Changes to a minibinder against a halobacterial output domain

The starting design was a 67-residue minibinder, and its target was a halobacterial output domain-containing protein from Halomicroarcula, possibly just one domain of it.

Target sequence: MEICMGAGTTSSRSIGPEQSVATVVALELAAVRNEDPMDIAPLSDSINTDALNAFFRGSDADFELTFTHEGHAITVSSTEVTVARE

Starting design: PEKKIVVEPEELEKLEIDEKELEELRKKVEKIFPKKNTEIWLRIKGVNILFQLDEEGDIYIYIWPRN

Here is the predicted structure of the unmutated complex.
């Protein structure tokens, strides 16, 4: 398993100090799809957003978590969210 | 639902994650899953961990070194 993203495009967004991970994911996915965040299927359909936020909240560990929502591979780290366009 | 872990003991020992820490991660990741066929990849300290939830609710855990 190696980084396979990049044949098409990816788009990344930094996670601000007062933003939840789930919020940043929704914002970046909406931007990638050129849609209003209100029109994106709720992220809770693909992942428990409270648990996702808690997963990163108390840790400085160098890890990345990847899941799929709306057919996009979404990678989350402690500092940024990356969305694959496909 | 049953939990199934697929890991070589020697590979686990090479990680900065012992068995107790792995079990805690599994519990946190279980909370993240919706109740559908999904995969969650976790990459930590040179280790790739795949958490896979099947249609029957079983969680499979696969662990590889980065290479």
């Amino acid at each position: 398993m190696e980084i396979c993203m990049g044949a098409g495009t990816t788009s990344s967004r930094s996670i601000g100090p007062e933003q939840s991970v789930a919020t940043v994911v929704a914002l970046e996915l909406a931007a990638v799809r050129n849609e209003d965040p209100m029109d994106i299927a709720p992220l809770s359909d693909s992942i428990n957003t409270d648990a996702l936020n808690a997963f990163f909240r108390g840790s400085d560990a160098d890890f990345e978590l990847t899941f799929t929502h709306e057919g996009h591979a979404i990678t989350v780290s402690s500092t940024e969210v990356t969305v694959a366009r496909e | 639902p049953e939990k199934k872990i697929v890991v070589e003991p020697e590979e686990l020992e090479k990680l900065e994650i012992d068995e107790k820490e792995l079990e805690e991660l599994r519990k946190k990741v279980e909370k993240i899953f919706p109740k559908k066929n999904t995969e969650i990849w976790l990459r930590i300290k040179g280790v790739n961990i795949l958490f896979q939830l099947d249609e029957e609710g079983d969680i499979y855990i696969y662990i590889w070194p980065r290479n």

All structures and outcomes here came from computational prediction, not measurement, and real binding may differ.

The binder's second helix lay across a hydrophobic patch of the target. Binder Leu25 and Lys28 rested on target Phe55, and binder Ile32 sat among target Ile47, Ala51, Leu52 and Phe55. The backbones of binder Lys31 and Ile32 hydrogen-bonded to target Asn48, and Pro34, in the binder's next loop, met target Ile47. The binder's second strand paired with a target strand through backbone hydrogen bonds, from binder Trp41 and Arg43 to target Thr66 and Glu64 respectively. Along it, binder Ile40 touched target Leu65, binder Leu42 touched target Phe55, Phe63 and Leu65, and binder Ile44 touched target Phe63.

Every change below was to the binder. Each mutant was made from, and compared with, the best design so far, called the incumbent.

Mutant 1. Changing Lys31 to Pro was predicted to leave binding about the same. This helix position kept its backbone hydrogen bond to target Asn48, which suggests that the lysine side chain was dispensable. The proline also leaned on target Ala51, and binder Arg43 came against target Glu64, without evident benefit. The starting design remained the incumbent.

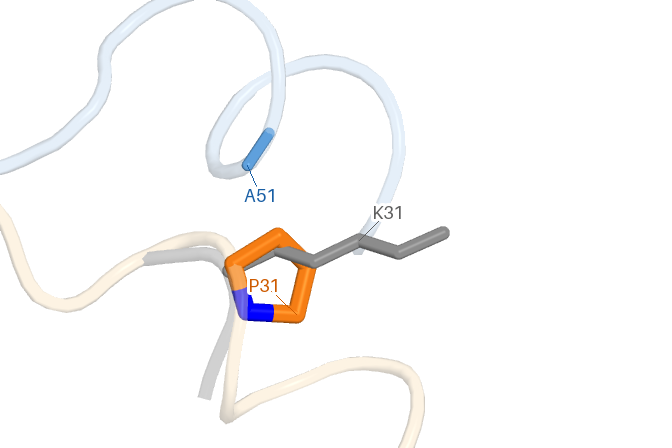
Lys31 to Pro beside target Ala51, with the old side chain in gray, the new one in orange and target residues in blue. Only one of the repeated predictions is pictured each time, with dashes for its possible hydrogen bonds; the text goes by what most predictions agree on, which may be fewer bonds.

Mutant 2. Ile40 to Met and Leu42 to Val, both in the strand, together had no clear effect on predicted binding. Methionine kept target Leu65 and reached on to Ile47, while the shorter valine kept target Leu65 but lost Phe55 and Phe63. Gain and loss may have cancelled, or neither may have mattered much. Neither change was kept.

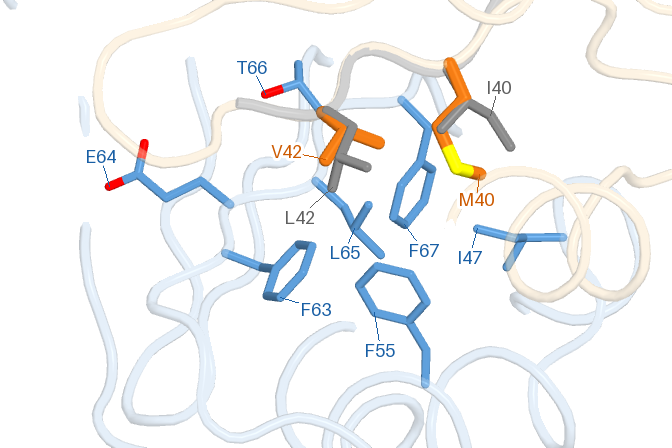
Ile40 to Met and Leu42 to Val, with target Ile47, Phe55, Phe63 and Leu65.

Mutant 3. With Lys28 to Val and Leu42 to Val, predicted binding again held level. Val28 lay against target Phe55 as the lysine had, presumably replacing one hydrocarbon surface with another. Val42 once more touched only target Leu65, so a smaller aliphatic residue seemed tolerable there. The incumbent stood.

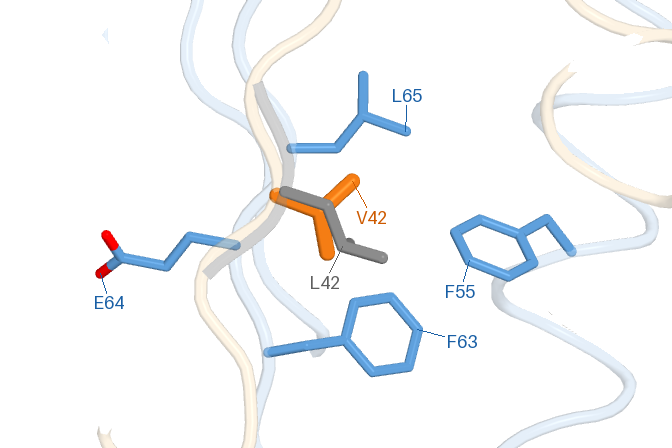
Leu42 to Val, with target Phe55, Phe63, Glu64 and Leu65.

Mutant 4. Leu42 to Tyr was predicted to weaken binding. The leucine had fitted among target Phe55, Phe63 and Leu65, whereas the mutant could not be placed reliably on the target. A space that accepted leucine or valine was probably too tight for a rigid ring, or too nonpolar for its hydroxyl. The change was dropped.

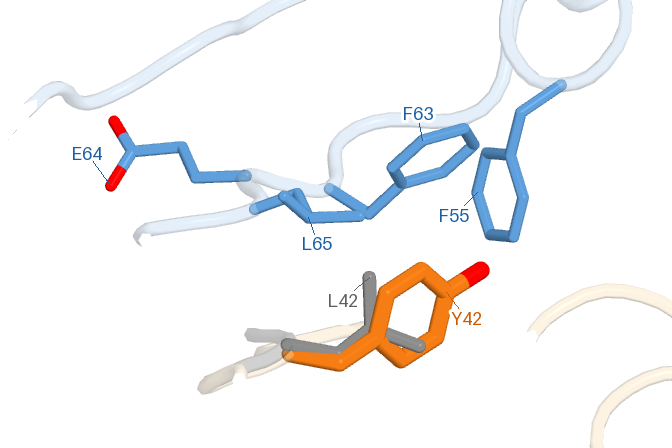
Leu42 to Tyr, with target Phe55, Phe63, Glu64 and Leu65.

Mutant 5. Leu25 to Ser, combined with Glu39 to Gln, was expected to weaken binding. Leu25 had covered part of target Phe55, and Glu39, in the strand, had only grazed target Thr66 and Phe67. No dependable bound arrangement emerged. Serine offers an aromatic ring little nonpolar surface and favors helices less than leucine, making it a plausible cause, but the changes were not separated. Both were discarded.

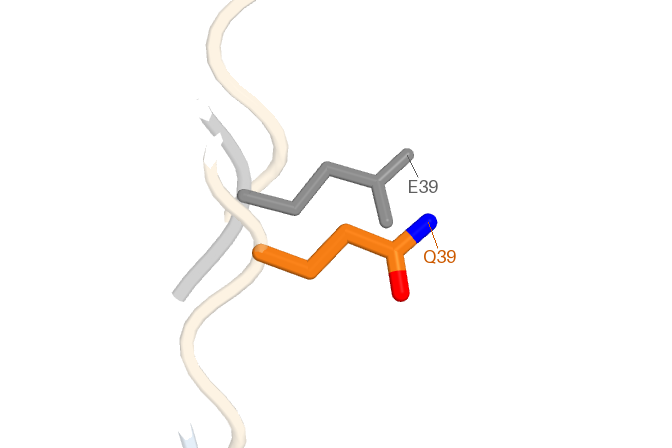
Glu39 to Gln, with no target residue near enough to be drawn.

Mutant 6. Ile32 to Leu with Ile40 to Phe left predicted binding much as it was. Leu32 kept the isoleucine's contacts and added target Leu65, while Phe40 traded Leu65 for target Ile47 and Phe67. In the binder's loop, Pro34 met target Asp45, Lys36 formed a salt bridge with it, and Asn37 hydrogen-bonded to the backbone of target Ser46. Binder Leu25, however, left target Phe55. The rearrangement brought no net gain and was not adopted.

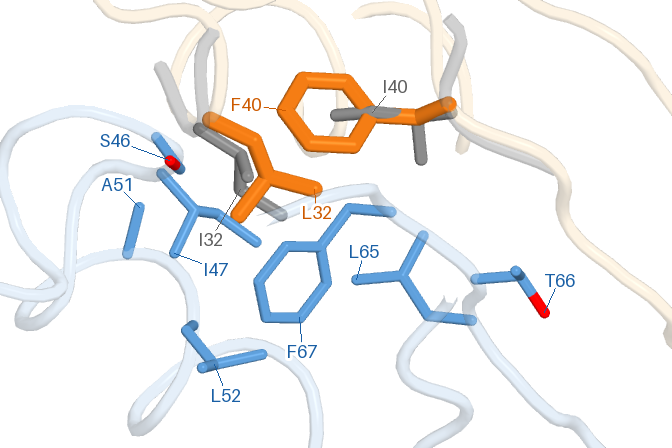
Ile32 to Leu and Ile40 to Phe, with target Ile47, Ala51, Leu52, Leu65 and Phe67.

Mutant 7. Trp41 to Asp was predicted to be roughly neutral. The backbone hydrogen bond to target Thr66 survived, while binder Pro34 and Lys35 picked up contacts with target Asn48 and Asp45 respectively. Side chains alternate sides along a strand, so this one probably pointed away from the hydrophobic patch, where a charge cost little. The incumbent kept its tryptophan.

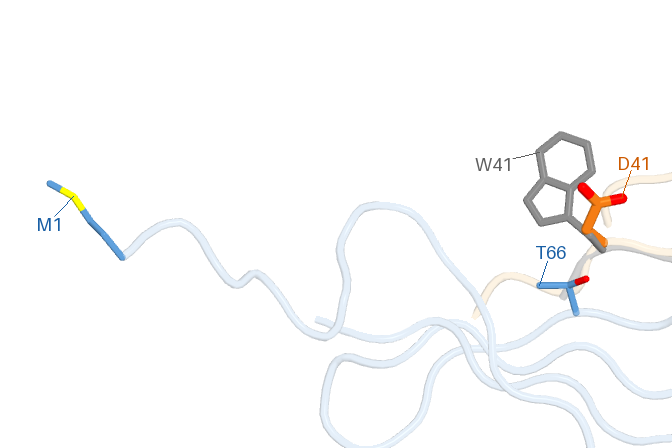
Trp41 to Asp, with target Met1 and Thr66.

Mutant 8. Lys28 to Glu and Ile32 to Phe were together predicted to weaken binding. Both original helix residues had touched target Phe55, with Ile32 also filling the space beside target Ile47, Ala51 and Leu52. The mutant's position on the target was uncertain. A carboxylate near the aromatic ring or crowding by the new phenylalanine could have been responsible, and the pair was rejected.

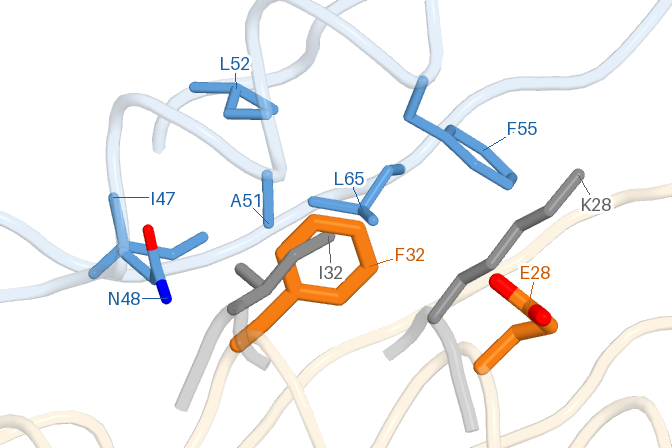
Lys28 to Glu and Ile32 to Phe, with target Ile47, Ala51, Leu52 and Phe55.

Mutant 9. Pairing Lys31 to Asn with Ile32 to Phe made little difference to predicted binding. Both backbones still bonded to target Asn48, and Phe32 kept target Ile47, Ala51 and Phe55 while exchanging Leu52 for Leu65. Since the ring could fit here, the previous setback more likely involved Glu28, alone or in combination. The incumbent was unchanged.

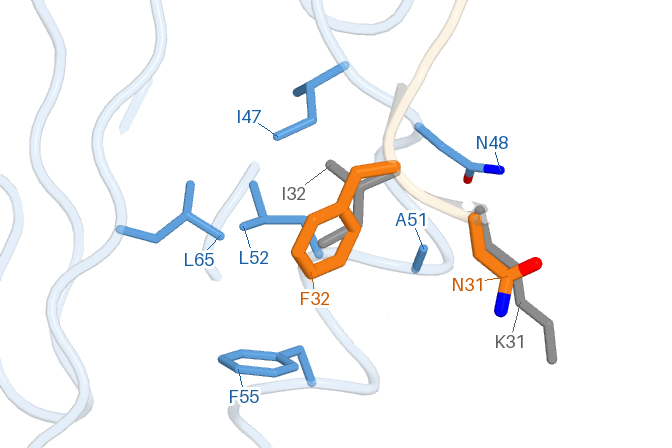
Lys31 to Asn and Ile32 to Phe, with target Ile47, Asn48, Ala51, Phe55 and Leu65.

Mutant 10. Leu25 to Phe plus Ile40 to Leu was computed to bind about as well as the incumbent. Phe25 rested on target Phe55 and Leu40 on target Leu65, just as their predecessors had. Both sites appeared to accept hydrophobic side chains of different shapes. Neither change was carried forward.

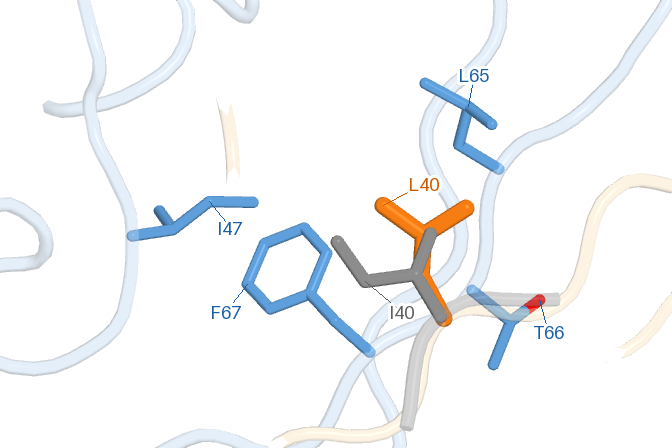
Ile40 to Leu, with target Ile47, Leu65, Thr66 and Phe67.

Mutant 11. Trp41 to His was predicted neither to strengthen nor to weaken binding appreciably. The smaller, more polar ring left the backbone hydrogen bond to target Thr66 intact. As with aspartate, the main chain seemed to do the work, and the change was set aside.

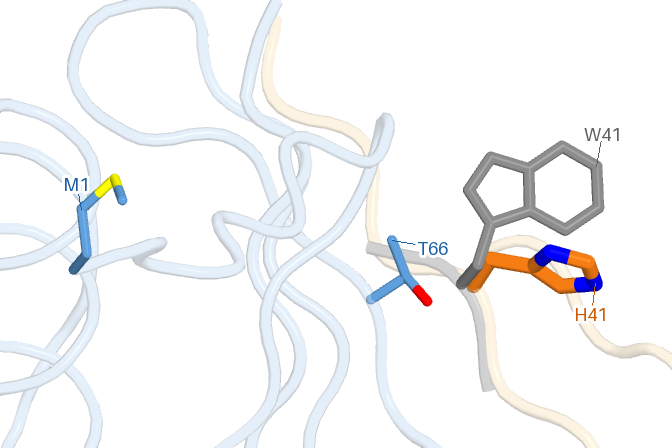
Trp41 to His, with target Met1 and Thr66.

Mutant 12. After Leu25 was changed to Ile, predicted binding stayed about the same. Isoleucine only brushed target Phe55, where leucine had packed against it. Close contact was apparently not essential, so any harm from the earlier serine may have come from its polarity or its effect on the helix. Leucine stayed.

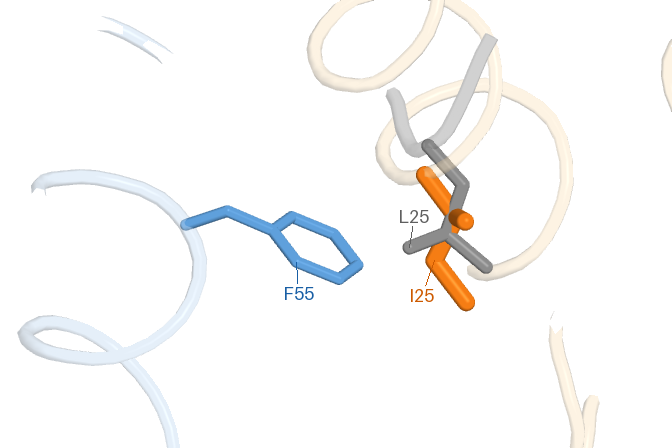
Leu25 to Ile beside target Phe55.

Mutant 13. Trp41 to Ile brought no notable shift in predicted binding. The backbone again paired with target Thr66. Charged, polar and aliphatic replacements had all behaved alike, suggesting a permissive position. The starting design was still the incumbent.

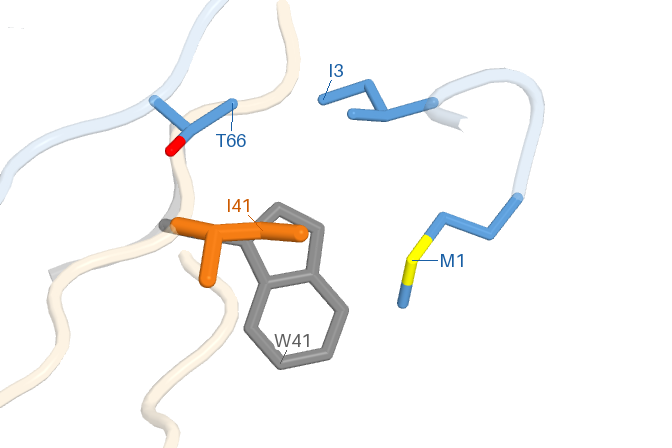
Trp41 to Ile, with target Met1, Ile3 and Thr66.

Mutant 14. Pro34 to Val was predicted to strengthen binding greatly. In the loop after the helix, proline had met only target Ile47, whereas valine lay along target Ser46, Ile47 and Asn48. Its branched side chain, and a backbone freed from the proline ring, probably let the two loops fit more closely. This single change produced the new incumbent.

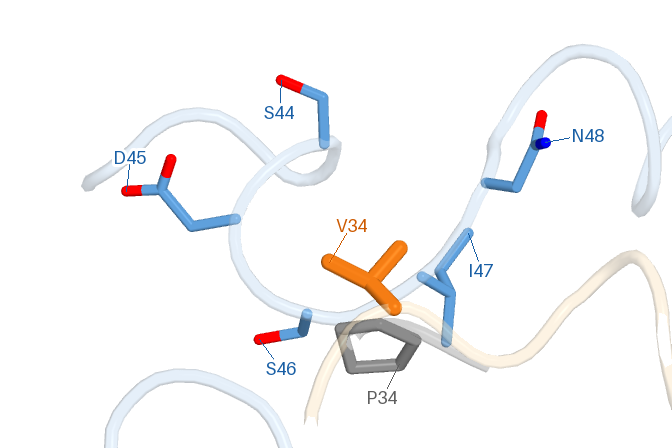
Pro34 to Val, with target Ser46, Ile47 and Asn48.

Mutant 15. Ile32 to Met and Glu39 to Arg together were expected to strengthen binding. Met32 kept target Ile47, Ala51, Leu52 and Phe55, along with the backbone bond to Asn48, and extended to Leu65. Arg39, like the glutamate, scarcely met target Thr66 and Phe67, while binder Trp41 now packed against Thr66. Flexible methionine may have filled the patch better, although leucine and phenylalanine had also reached target Leu65 without a gain. The charge reversal could also have suited this acidic target. Credit could not be divided, and both changes entered the incumbent.

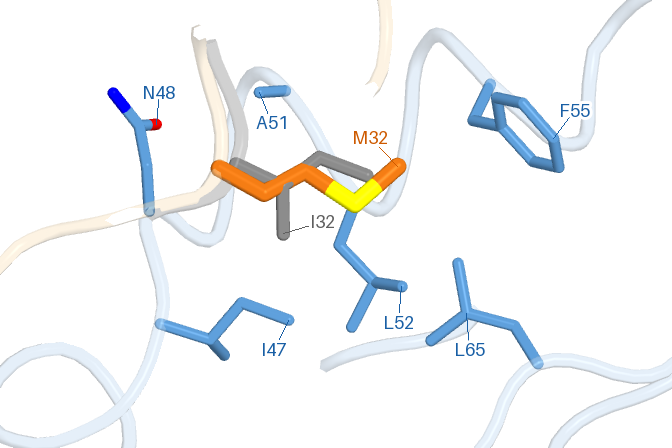
Ile32 to Met, with target Ile47, Asn48, Ala51, Leu52, Phe55 and Leu65.

Mutant 16. Lys35 to His with Leu42 to Lys was predicted to weaken binding severely. Lys35, in the loop, had made only glancing contact with target Asp45 and Ser46, while Leu42 had been nestled among target Phe55, Phe63 and Leu65. The mutant yielded no trustworthy complex. Burying a charge in that hydrophobic site seemed the likelier cause, though it was not tested alone. Both changes were dropped.

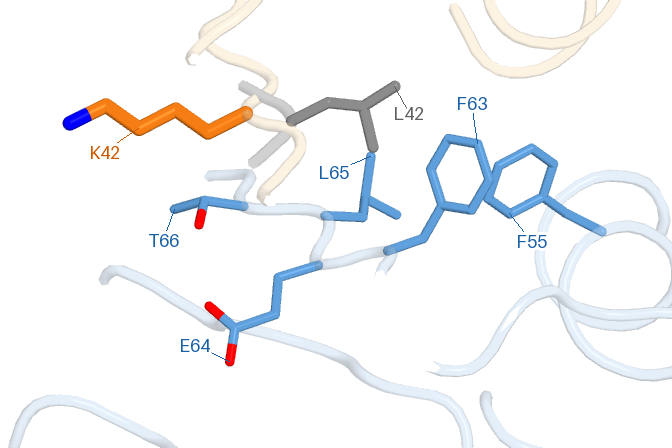
Leu42 to Lys, with target Phe55, Phe63, Glu64, Leu65 and Thr66.

Mutant 17. Met32 to Gln and Val34 to Ala were jointly predicted to weaken binding by a wide margin. Gln32 retained target Ile47, Ala51 and the bond to Asn48, and added hydrogen bonds to the backbone of target Ala51 and Leu52, but no longer packed against Leu52, Phe55 or Leu65. Ala34 reached only target Ile47, and binder Leu25 lost target Phe55. The new polar bonds apparently could not repay the lost packing, though each change's share was unknown. The incumbent held.

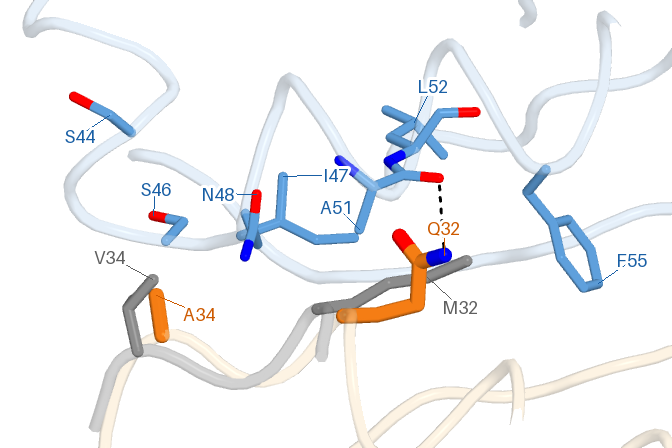
Met32 to Gln and Val34 to Ala, with target Ser46, Ile47, Asn48, Ala51, Leu52 and Phe55.

Mutant 18. Trp41 to Phe together with Ile44 to His was predicted to strengthen binding. Phe41 kept the tryptophan's packing and backbone bond with target Thr66. His44 stayed against target Phe63 and added a hydrogen bond to the backbone of target Asp62, a combination open to a polar ring but not to isoleucine's side chain. That made histidine the more plausible contributor, although neither change was isolated. Both were kept.

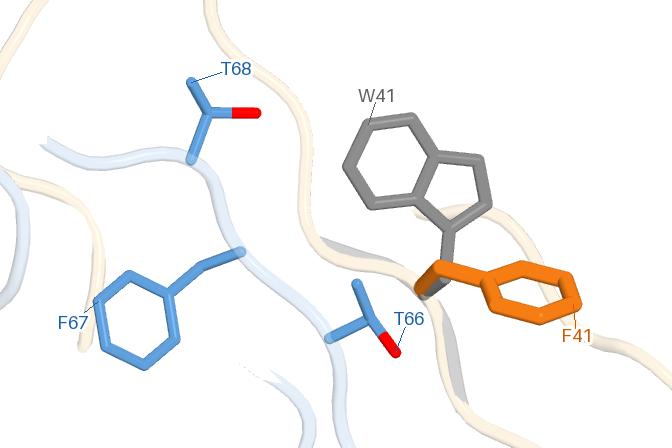
Trp41 to Phe, with target Thr66, Phe67 and Thr68.

This last incumbent was the best design overall, predicted to bind far more strongly than the start and with a confidently modelled interface. It carried Ile32 to Met, Pro34 to Val, Glu39 to Arg, Trp41 to Phe and Ile44 to His.

Final design: PEKKIVVEPEELEKLEIDEKELEELRKKVEKMFVKKNTRIFLRHKGVNILFQLDEEGDIYIYIWPRN

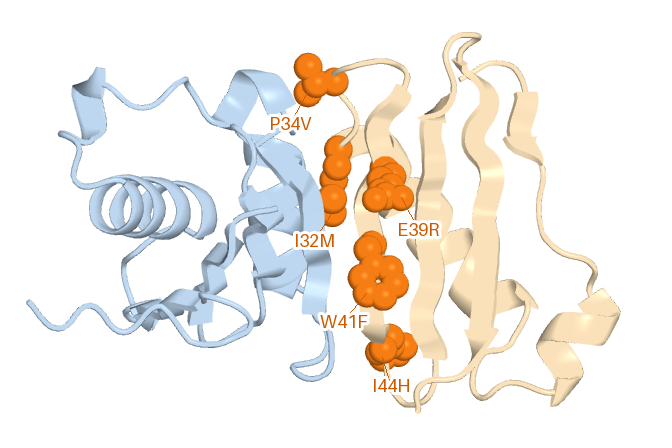
The whole final complex, with the target in pale blue, the binder in pale orange and side chains that differ from the start as orange spheres.

For this target, the predictions favored hydrophobic cover over its Ile47, Ala51, Leu52, Phe55, Phe63 and Leu65, framed by binder backbone hydrogen bonds to its Asn48, Glu64 and Thr66. The clearest single gain came from valine in place of proline at binder position 34, against the target's Ser46 to Asn48 stretch. Binder position 32 suited a sizeable hydrophobic residue, with methionine in the best design, and position 42 suited a modest aliphatic one, leucine or valine. Binder positions 25 and 40 accepted various hydrophobic residues, position 28 took lysine or valine, and positions 31 and 41 tolerated diverse side chains while their backbone bonds held. Histidine at binder position 44, which added a hydrogen bond without giving up packing, and arginine at 39 each belonged to a favorable pair.

The predictions argued against tyrosine at binder position 42. On the weaker evidence of paired changes, they also disfavored lysine at 42, serine at 25, glutamate at 28, glutamine at 32 and alanine at 34. In general, they favored keeping charged and polar groups out of the hydrophobic center and placing hydrogen bonds around its edge.